# A nanobody against histidinol-phosphate transaminase

The target surface under this nanobody (VHH) runs from the end of a helix, through a short proline-containing loop, into a strand. A second loop and the C-terminal end of the chain lie alongside. The target is histidinol-phosphate transaminase, an enzyme of histidine biosynthesis, and the sequence shown may be only one domain of it.

Target sequence: MQVKDALVGERRRLMAALADVPYLEPYPSHANFILCKVQGRDAKGVKDALANKGIMVRHYAKKELSGFIRISVGKPEHTDALLEALHSI

Starting nanobody: QVQLVESGGGLVQAGGSLRLSCAASGSISSIRVMGWYRQAPGKQRDFLAVILRDGSTEYADSVKGRFTISRDNAKNTAYLQMNSLKVEDTAVYYCAAKLSGYPLKTYWGQGTQVTVSS

Co-folded model of the target and the binder:
């Protein structure tokens, strides 16, 4: 019960952080991840650049998903590190 | 809806400077974030700089120390001061923005050409 409440709270915070990233269009989510359309940049390129900064997100080669990255809801400090990385690549 | 218009591009010799402007107009309550990107021929659009409503900024490593982003919240305008320009900076420069609140849609300008000659 308390874990679910913490995850919902952090999902809302992650959504707000992604709204600060001009090249991402995050989709509303009820899951433990947020799907983001990558606008104006190559989605695999974004995934790879984030990985070089120690930030892991998912990208799928499948045609319907190739323009997207998937970001898992994590601990608050992971959200902060993610936002810094998204604004440096 | 929101429209972004870039201006200030042009031809400049290497080592020179340009100042770009991105004016946002339309139904604007407040702008959460504005950013600058560029696209060289045959390349993908690359991140350059972002500025949030509170004035905090981030830059791509390739332009740190040479480019400075700023914004005037009263005019809904972002600026990109570009110093020490190199031939490699030749590109179309694009502005992007998102409004506070929903929807979290990215708005893009049509771009302004910057050409740096040797």
């Amino acid at each position: 019960m308390q874990v679910k409440d913490a995850l919902v709270g952090e999902r809302r915070r992650l959504m707000a952080a992604l709204a600060d990233v001009p090249y991402l269009e995050p989709y509303p989510s009820h899951a433990n991840f947020i799907l983001c359309k990558v606008q104006g940049r190559d989605a695999k390129g974004v995934k790879d650049a984030l990985a070089n900064k120690g930030i892991m997100v998912r990208h799928y080669a499948k045609k319907e998903l190739s323009g997207f990255i998937r970001i898992s809801v994590g601990k608050p400090e992971h959200t902060d590190a993610l936002l810094e990385a998204l604004h440096s690549i | 809806q929101v429209q972004l218009v870039e201006s200030g591009g042009g031809l400049v010799q290497a080592g020179g400077s340009l100042r770009l402007s991105c004016a946002a107009s339309g139904s604007i309550s407040s702008i959460r974030v504005m950013g600058w990107y560029r696209q060289a021929p045959g390349k993908q659009r690359d991140f350059l700089a972002v500025i949030l409503r509170d004035g905090s900024t981030e830059y791509a490593d390739s332009v740190k120390g040479r480019f400075t982003i700023s914004r005037d919240n009263a005019k809904n305008t972002a600026y990109l001061q570009m110093n020490s320009l190199k031939v490699e900076d030749t590109a179309v420069y694009y502005c992007a923005a998102k409004l506070s609140g929903y929807p979290l849609k990215t708005y893009w300008g049509q771009g302004t050409q910057v050409t740096v000659s040797s």

Every structure and binding effect described here is computed, not measured. Residues are numbered sequentially along each chain, without an antibody numbering scheme. Each mutant is made from, and compared with, the best design so far, called the incumbent.

## 1. V33A

V33A, applied to the starting nanobody, yields a much looser predicted binder. The CDR1 valine rests against target D20 and P22, where the helix gives way to the loop. With alanine, the model cannot place the nanobody reliably. The valine's methyl groups probably fill space that alanine leaves empty, and V33 stays.

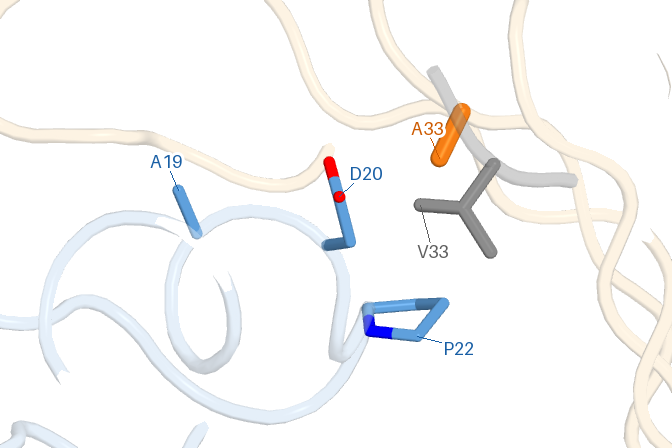
V33A beside target A19, D20 and P22, with the old side chain gray, the new one orange and target residues blue. The close-ups each come from a single predicted structure, whose polar contacts are dashed; a bond that most other predictions lack is treated as absent in the text.

## 2. L52T

The calculations indicate that L52T is about neutral toward complex formation. In CDR2, leucine lies against target D20, which the shorter, more polar threonine only grazes. That contact appears to contribute little, and the incumbent keeps its leucine.

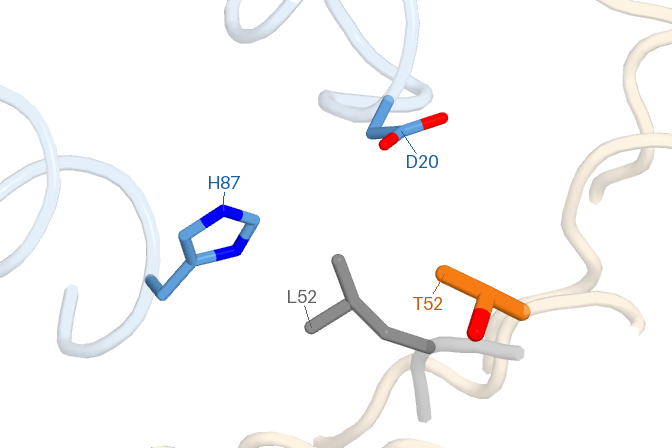
L52T with target D20 and H87.

## 3. T106V

Mutant T106V behaves as an improved binder in the model. The CDR3 threonine hydrogen-bonds to the backbone of target P22, and its own backbone bonds to target E25. Valine gives up both bonds but nestles against target P22, Y23, L24 and Q39. Elsewhere, binder W108 gains contact with target R41, while binder F47 and E58 lose target I89 and H87, respectively.

The swap trades a hydroxyl for a methyl at nearly constant size, which suggests that this site rewards a nonpolar surface more than a hydrogen bond. T106V is carried forward.

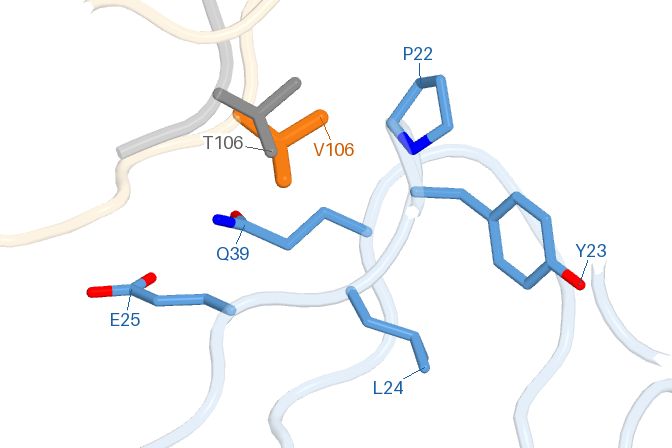
T106V among target P22, Y23, L24, E25 and Q39.

## 4. V33N

When V33N is introduced into the incumbent, predicted binding declines sharply. The valine's fit against target D20 and P22 gives way to a complex with no dependable geometry. Asparagine restores the bulk that alanine lacks, but its polar amide is probably a poor partner for the proline ring. The swap is dropped.

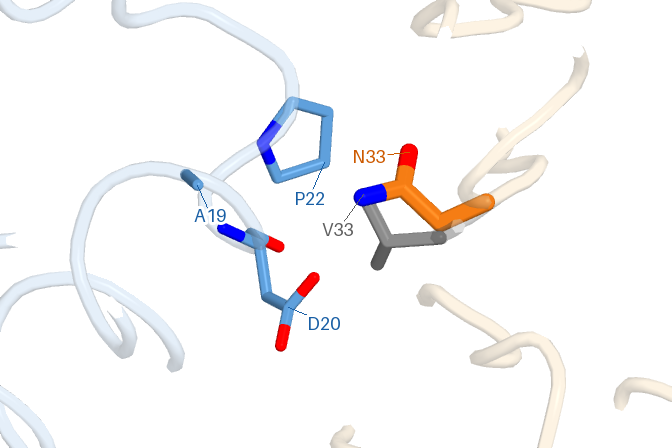
V33N near target A19, D20 and P22.

## 5. R32I

Of the incumbent and mutant R32I, the better predicted binder is the incumbent, by a wide margin. In CDR1, R32 forms a salt bridge with target D20, lies across target A19 and hydrogen-bonds to the backbone of target A16 and A19. Isoleucine can supply neither the charge nor those hydrogen bonds, which likely explains why no trustworthy binding mode emerges.

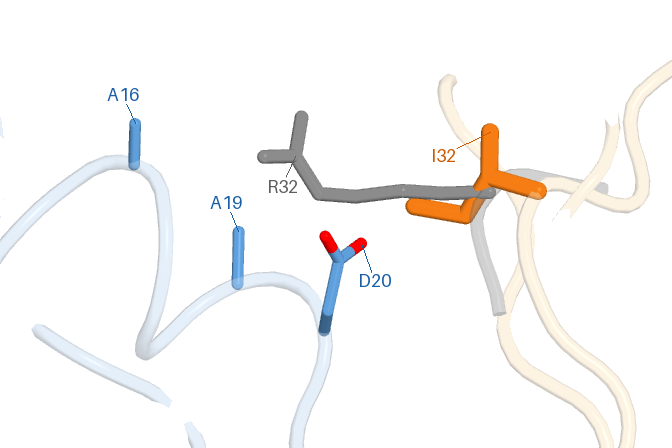
R32I next to target A16, A19 and D20.

## 6. V33I

For V33I, the computed verdict is strongly unfavorable. Isoleucine keeps the branching and nonpolar character of valine and adds just one carbon, yet the model no longer settles on a complex. Together with the alanine result, this suggests that the space against target D20 and P22 is closely matched to valine, which stays.

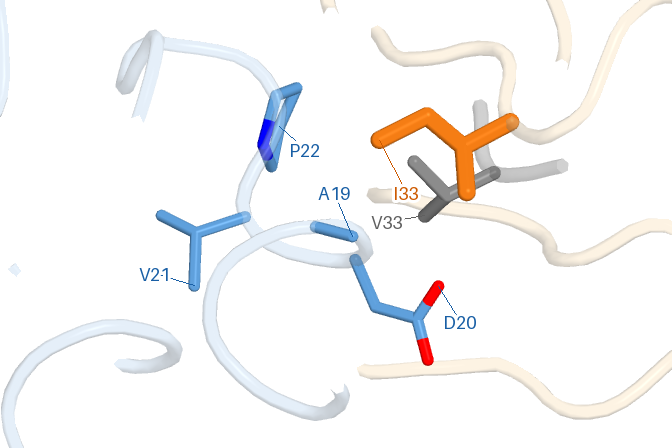
V33I with target A19, D20, V21 and P22.

## 7. R32N

R32N yields a far looser predicted binder than the incumbent, with an uncertain placement on the target. Asparagine can donate hydrogen bonds, but it is short and neutral. It probably cannot span the target's A16 backbone and D20 carboxylate as arginine does, so polarity alone seems insufficient. R32 is retained.

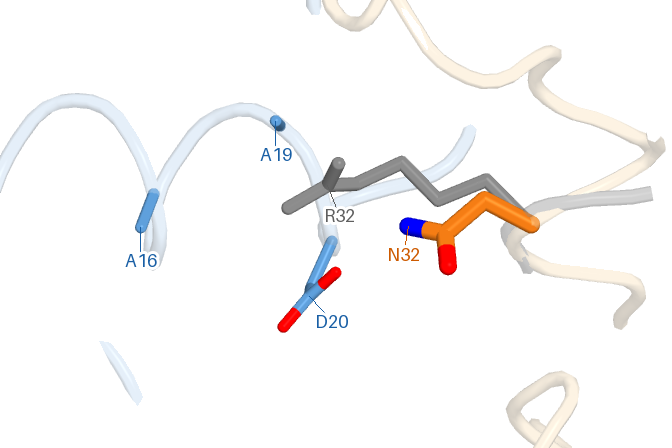
R32N laid onto the earlier design's pose, with target A16, A19 and D20.

## 8. G35E

The calculations indicate that G35E strongly disfavors complex formation. Binder G35, at the end of CDR1, makes only glancing contact with target P22, and the glutamate mutant finds no convincing docked position. Glycine may matter for the room it leaves, since glutamate would bring both bulk and charge up against the proline. The incumbent stands.

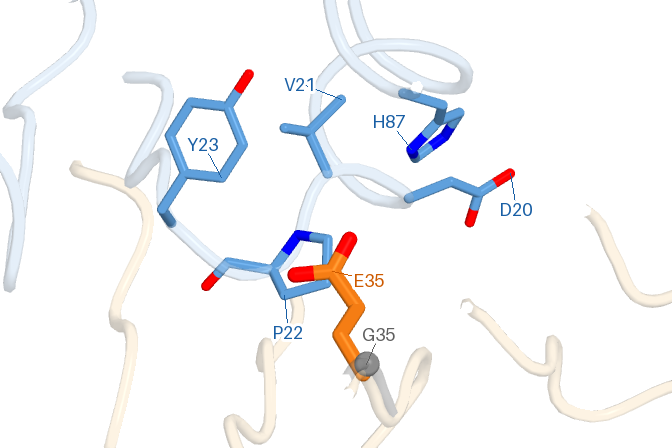
G35E laid onto the earlier design's pose, near target D20, P22, Y23 and H87.

## 9. L52D and L104E

The mutant carrying L52D and L104E behaves as a severely compromised binder in the model, with no reliable pose. In the incumbent, L52 in CDR2 touches target D20, and L104 in CDR3 lies on target A19 and P26. One swap would put an acid beside another acid, and the other would put a charge on a nonpolar patch. Either or both could be responsible, and neither is kept.

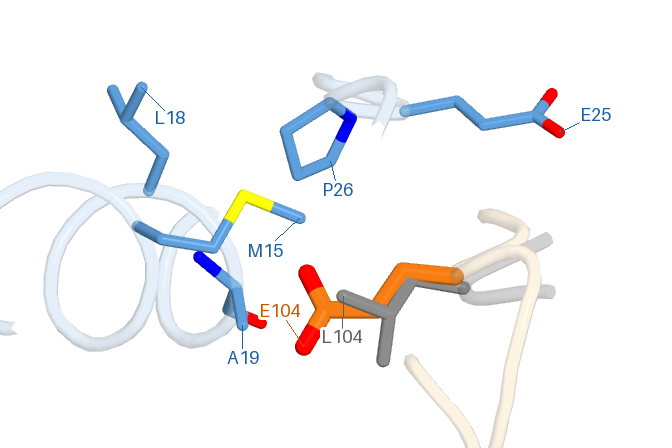
L104E laid onto the earlier design's pose, with target M15, A19, E25 and P26.

## 10. D54G and E58A

When D54G and E58A are introduced together, predicted binding improves. Neither CDR2 acid has a persistent target contact in the incumbent. Afterward, G54 still has none and A58 just brushes target H87. Binder F47 regains target I89, while binder W108 loses target R41.

These small shifts do not explain the gain. Shedding negative charge may help near a surface bearing D20 and E25, or CDR2 may sit differently. The credit cannot be divided between the swaps, and both pass into the new incumbent.

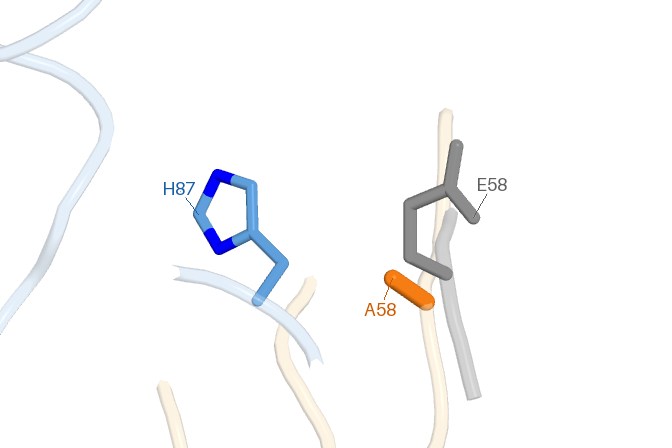
E58A beside target H87.

## 11. G35W and A96L

Between the incumbent and the mutant with G35W and A96L, the prediction heavily favors the incumbent. Binder G35 in CDR1 and A96 at the base of CDR3 each skim target P22. Once both are enlarged, the model cannot dock the nanobody with any assurance. Crowding around the proline is a plausible cause, though the pair does not show which swap is responsible.

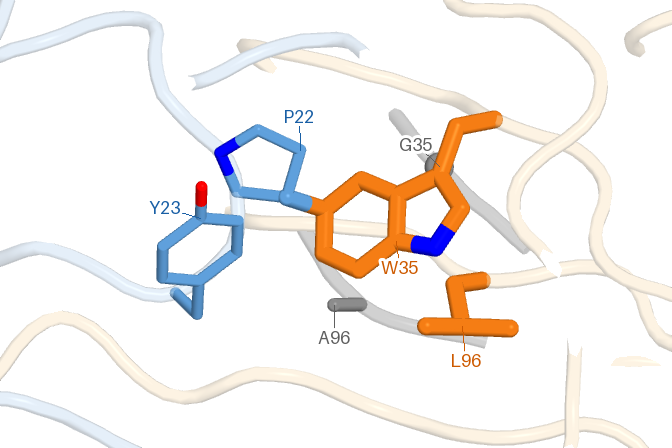
G35W and A96L with target P22 and Y23.

## 12. V33E

For V33E, the predicted effect on binding is strongly unfavorable, and the complex is poorly defined. Where valine meets target D20 and P22, glutamate would set one carboxylate near another and offer the proline a charged neighbor. With alanine, asparagine and isoleucine also faring badly, the site appears to select for both size and nonpolar character. V33 remains.

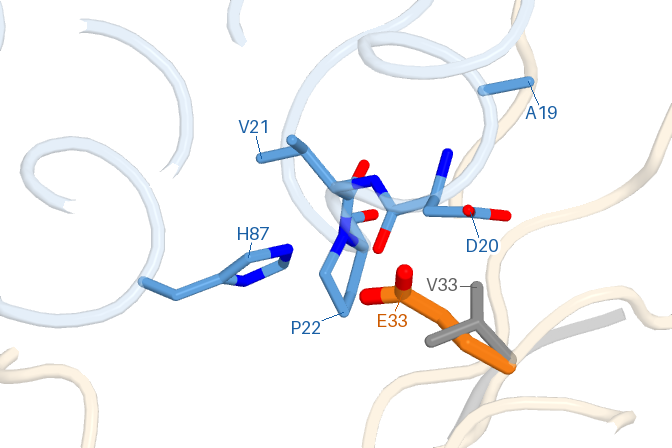
V33E laid onto the earlier design's pose, near target A19, D20 and P22.

## 13. R32K

R32K yields a much looser binder in the prediction. Lysine preserves the salt bridge with target D20 and the contact with target A19, but loses the hydrogen bond to the backbone of target A16. Binder V106 also loses touch with target L24.

Positive charge alone is apparently not enough. Arginine's broad guanidinium group can engage the acid and the helix backbone at once, which may be what lysine, asparagine and isoleucine all miss. The incumbent keeps R32.

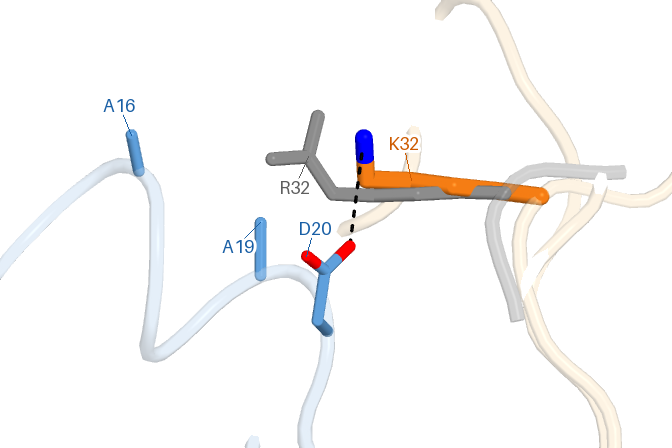
R32K with target A16, A19 and D20.

## 14. L52V

The calculations indicate that L52V makes little difference to complex formation. Valine rests against target D20 much as leucine does. As with threonine, shortening this CDR2 side chain seems to cost little, but it earns nothing either, so L52 stays.

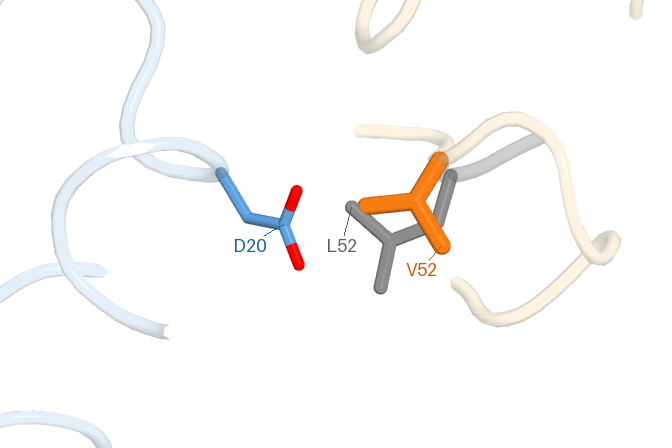
L52V beside target D20.

## 15. V106Q

Mutant V106Q behaves as a greatly weakened binder in the model. Glutamine keeps the valine's contacts with target P22, Y23 and Q39 and adds a hydrogen bond to the backbone of Y23, but it loses target L24. Binder R45 picks up contact with target G40.

As with threonine, a hydrogen bond here does not seem to repay the cost of tucking a polar group into the site. Valine is retained.

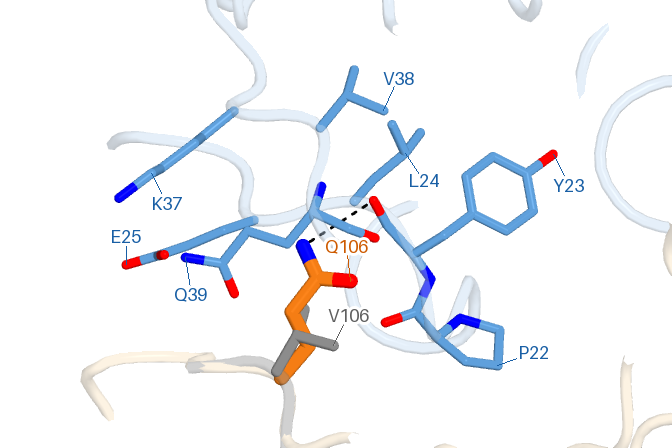
V106Q among target P22, Y23, L24, E25 and Q39.

## 16. V106K

When V106K is introduced, predicted binding falls steeply. Lysine forms a salt bridge with target E25, but the valine's contacts with target P22, Y23, L24 and Q39 disappear and the nanobody adopts a different pose. The long, charged side chain probably cannot occupy the valine's niche, and the ion pair does not compensate. The incumbent is unchanged.

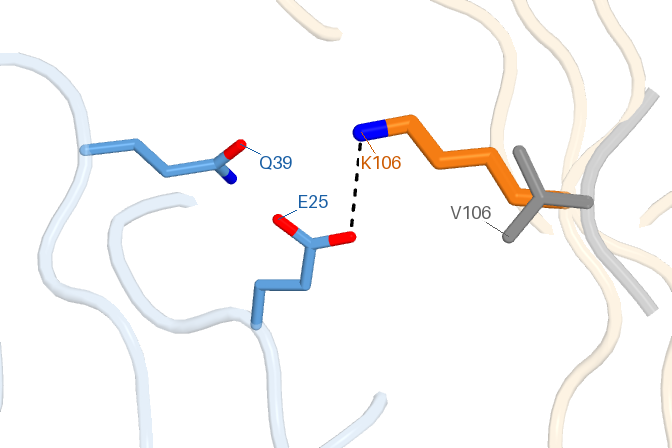
V106K with target E25 and Q39, the old binder laid onto the new pose.

## 17. L104Y

Of the incumbent and mutant L104Y, the better predicted binder is the mutant, by a wide margin. Tyrosine keeps the leucine's contacts with target A19 and P26, extends to target M15 and hydrogen-bonds to that residue's backbone. Its ring probably covers more of the nonpolar patch while holding the hydroxyl within reach of the helix.

Nearby, binder K98 gains contact with target V21, and binder V106 now touches target E25 and makes a backbone hydrogen bond to it. In exchange, binder R32 loses its hydrogen bond to target A16, so that particular bond seems dispensable. Binder Y37 also loses target P22, and binder F47 loses a backbone hydrogen bond with target I89. L104Y is carried forward.

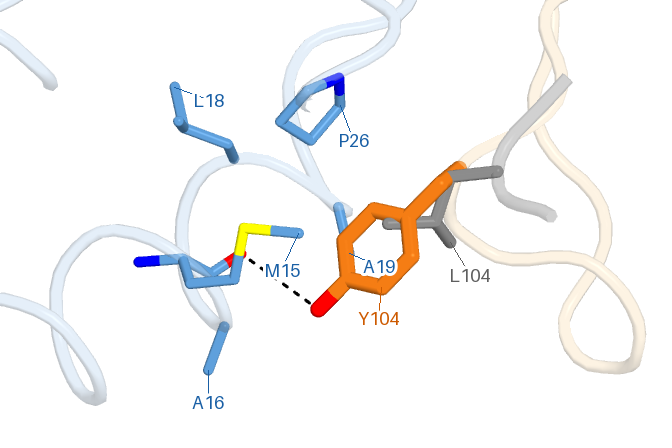
L104Y with target M15, A19 and P26.

## 18. L52F and K98F

For L52F with K98F, the computed verdict is strongly unfavorable, and no credible pose remains. In the incumbent, L52 only brushes target D20 and H87. K98 in CDR3 is far more engaged, hydrogen-bonding to the backbone of target L18, V21 and L24 while lying against target A19, V21 and P22.

Phenylalanine cannot replace a lysine amine that gathers backbone carbonyls, which makes K98F the likelier cause. However, neither swap is tested alone, and a bulky ring at binder position 52 could also interfere. Both are discarded.

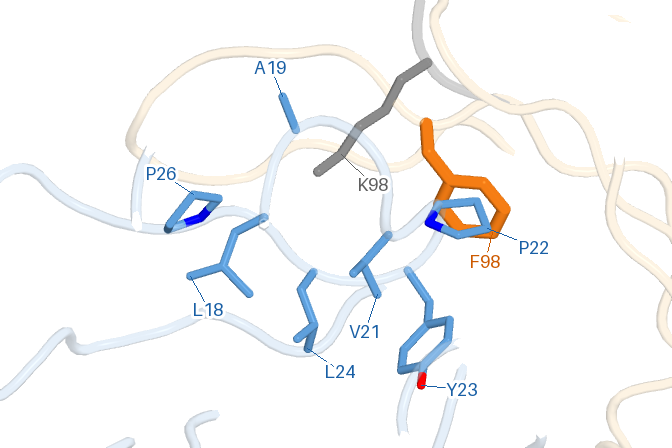
K98F laid onto the earlier design's pose, near target L18, V21, P22 and L24.

## 19. Y104K

Y104K yields a far looser predicted binder. Lysine retains contact with target P26 but loses target A19 and M15, including the backbone hydrogen bond. Binder V106 also loses its contact and hydrogen bond with target E25. A flexible, charged chain seems a poor substitute for a ring on this patch, and its effect may spread along CDR3. Y104 stays.

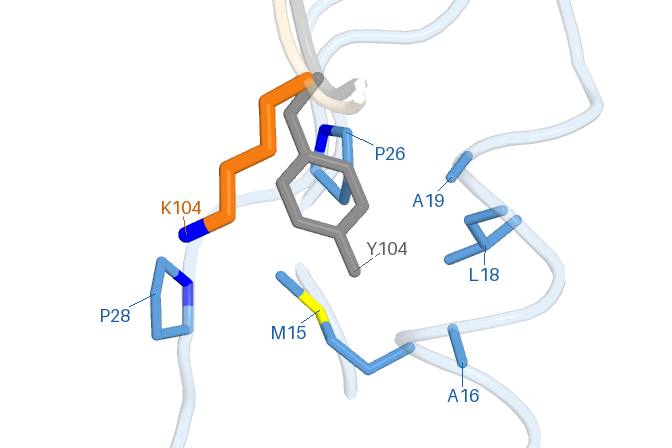
Y104K with target M15, A19 and P26.

## What the predictions favor

The best design carries D54G, E58A, L104Y and T106V. It is predicted to bind far better than the starting nanobody, and its interface is modelled with confidence.

Final nanobody: QVQLVESGGGLVQAGGSLRLSCAASGSISSIRVMGWYRQAPGKQRDFLAVILRGGSTAYADSVKGRFTISRDNAKNTAYLQMNSLKVEDTAVYYCAAKLSGYPYKVYWGQGTQVTVSS

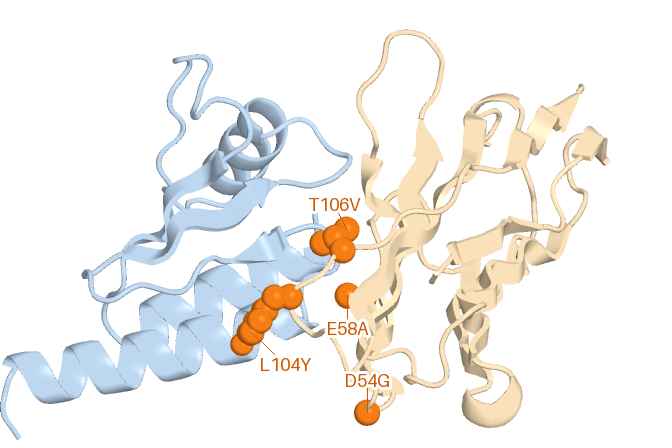
The whole final complex, with the target pale blue, the binder pale orange and the side chains that differ from the start as orange spheres.

The predictions favor a close fit along the target's stretch from M15 to P26, centered on P22. In CDR1, that means arginine at 32 to engage target D20 and the helix backbone, and valine at 33 against target D20 and P22. In CDR3, it means tyrosine at 104 across target M15, A19 and P26, and a compact nonpolar valine at 106 beside target P22 through E25. Binder K98 is worth preserving for its backbone hydrogen bonds, although it is only changed as part of a pair.

The framework completes the modelled interface, with binder Y37, R45 and W108 around target Y23 and the Q39 to R41 loop, and binder F47 on target H87 through I89. None of these binder residues is varied. CDR2 looks more forgiving: position 52 accepts leucine, valine or threonine, and removing the acids at 54 and 58 together is favored.

The predictions argue against replacing binder R32 or V33, even with close relatives, and against adding bulk at 35, alone or together with 96. They also disfavor charge at 104 and polar side chains at 106, where even a new hydrogen bond or salt bridge fails to make up for the lost nonpolar fit.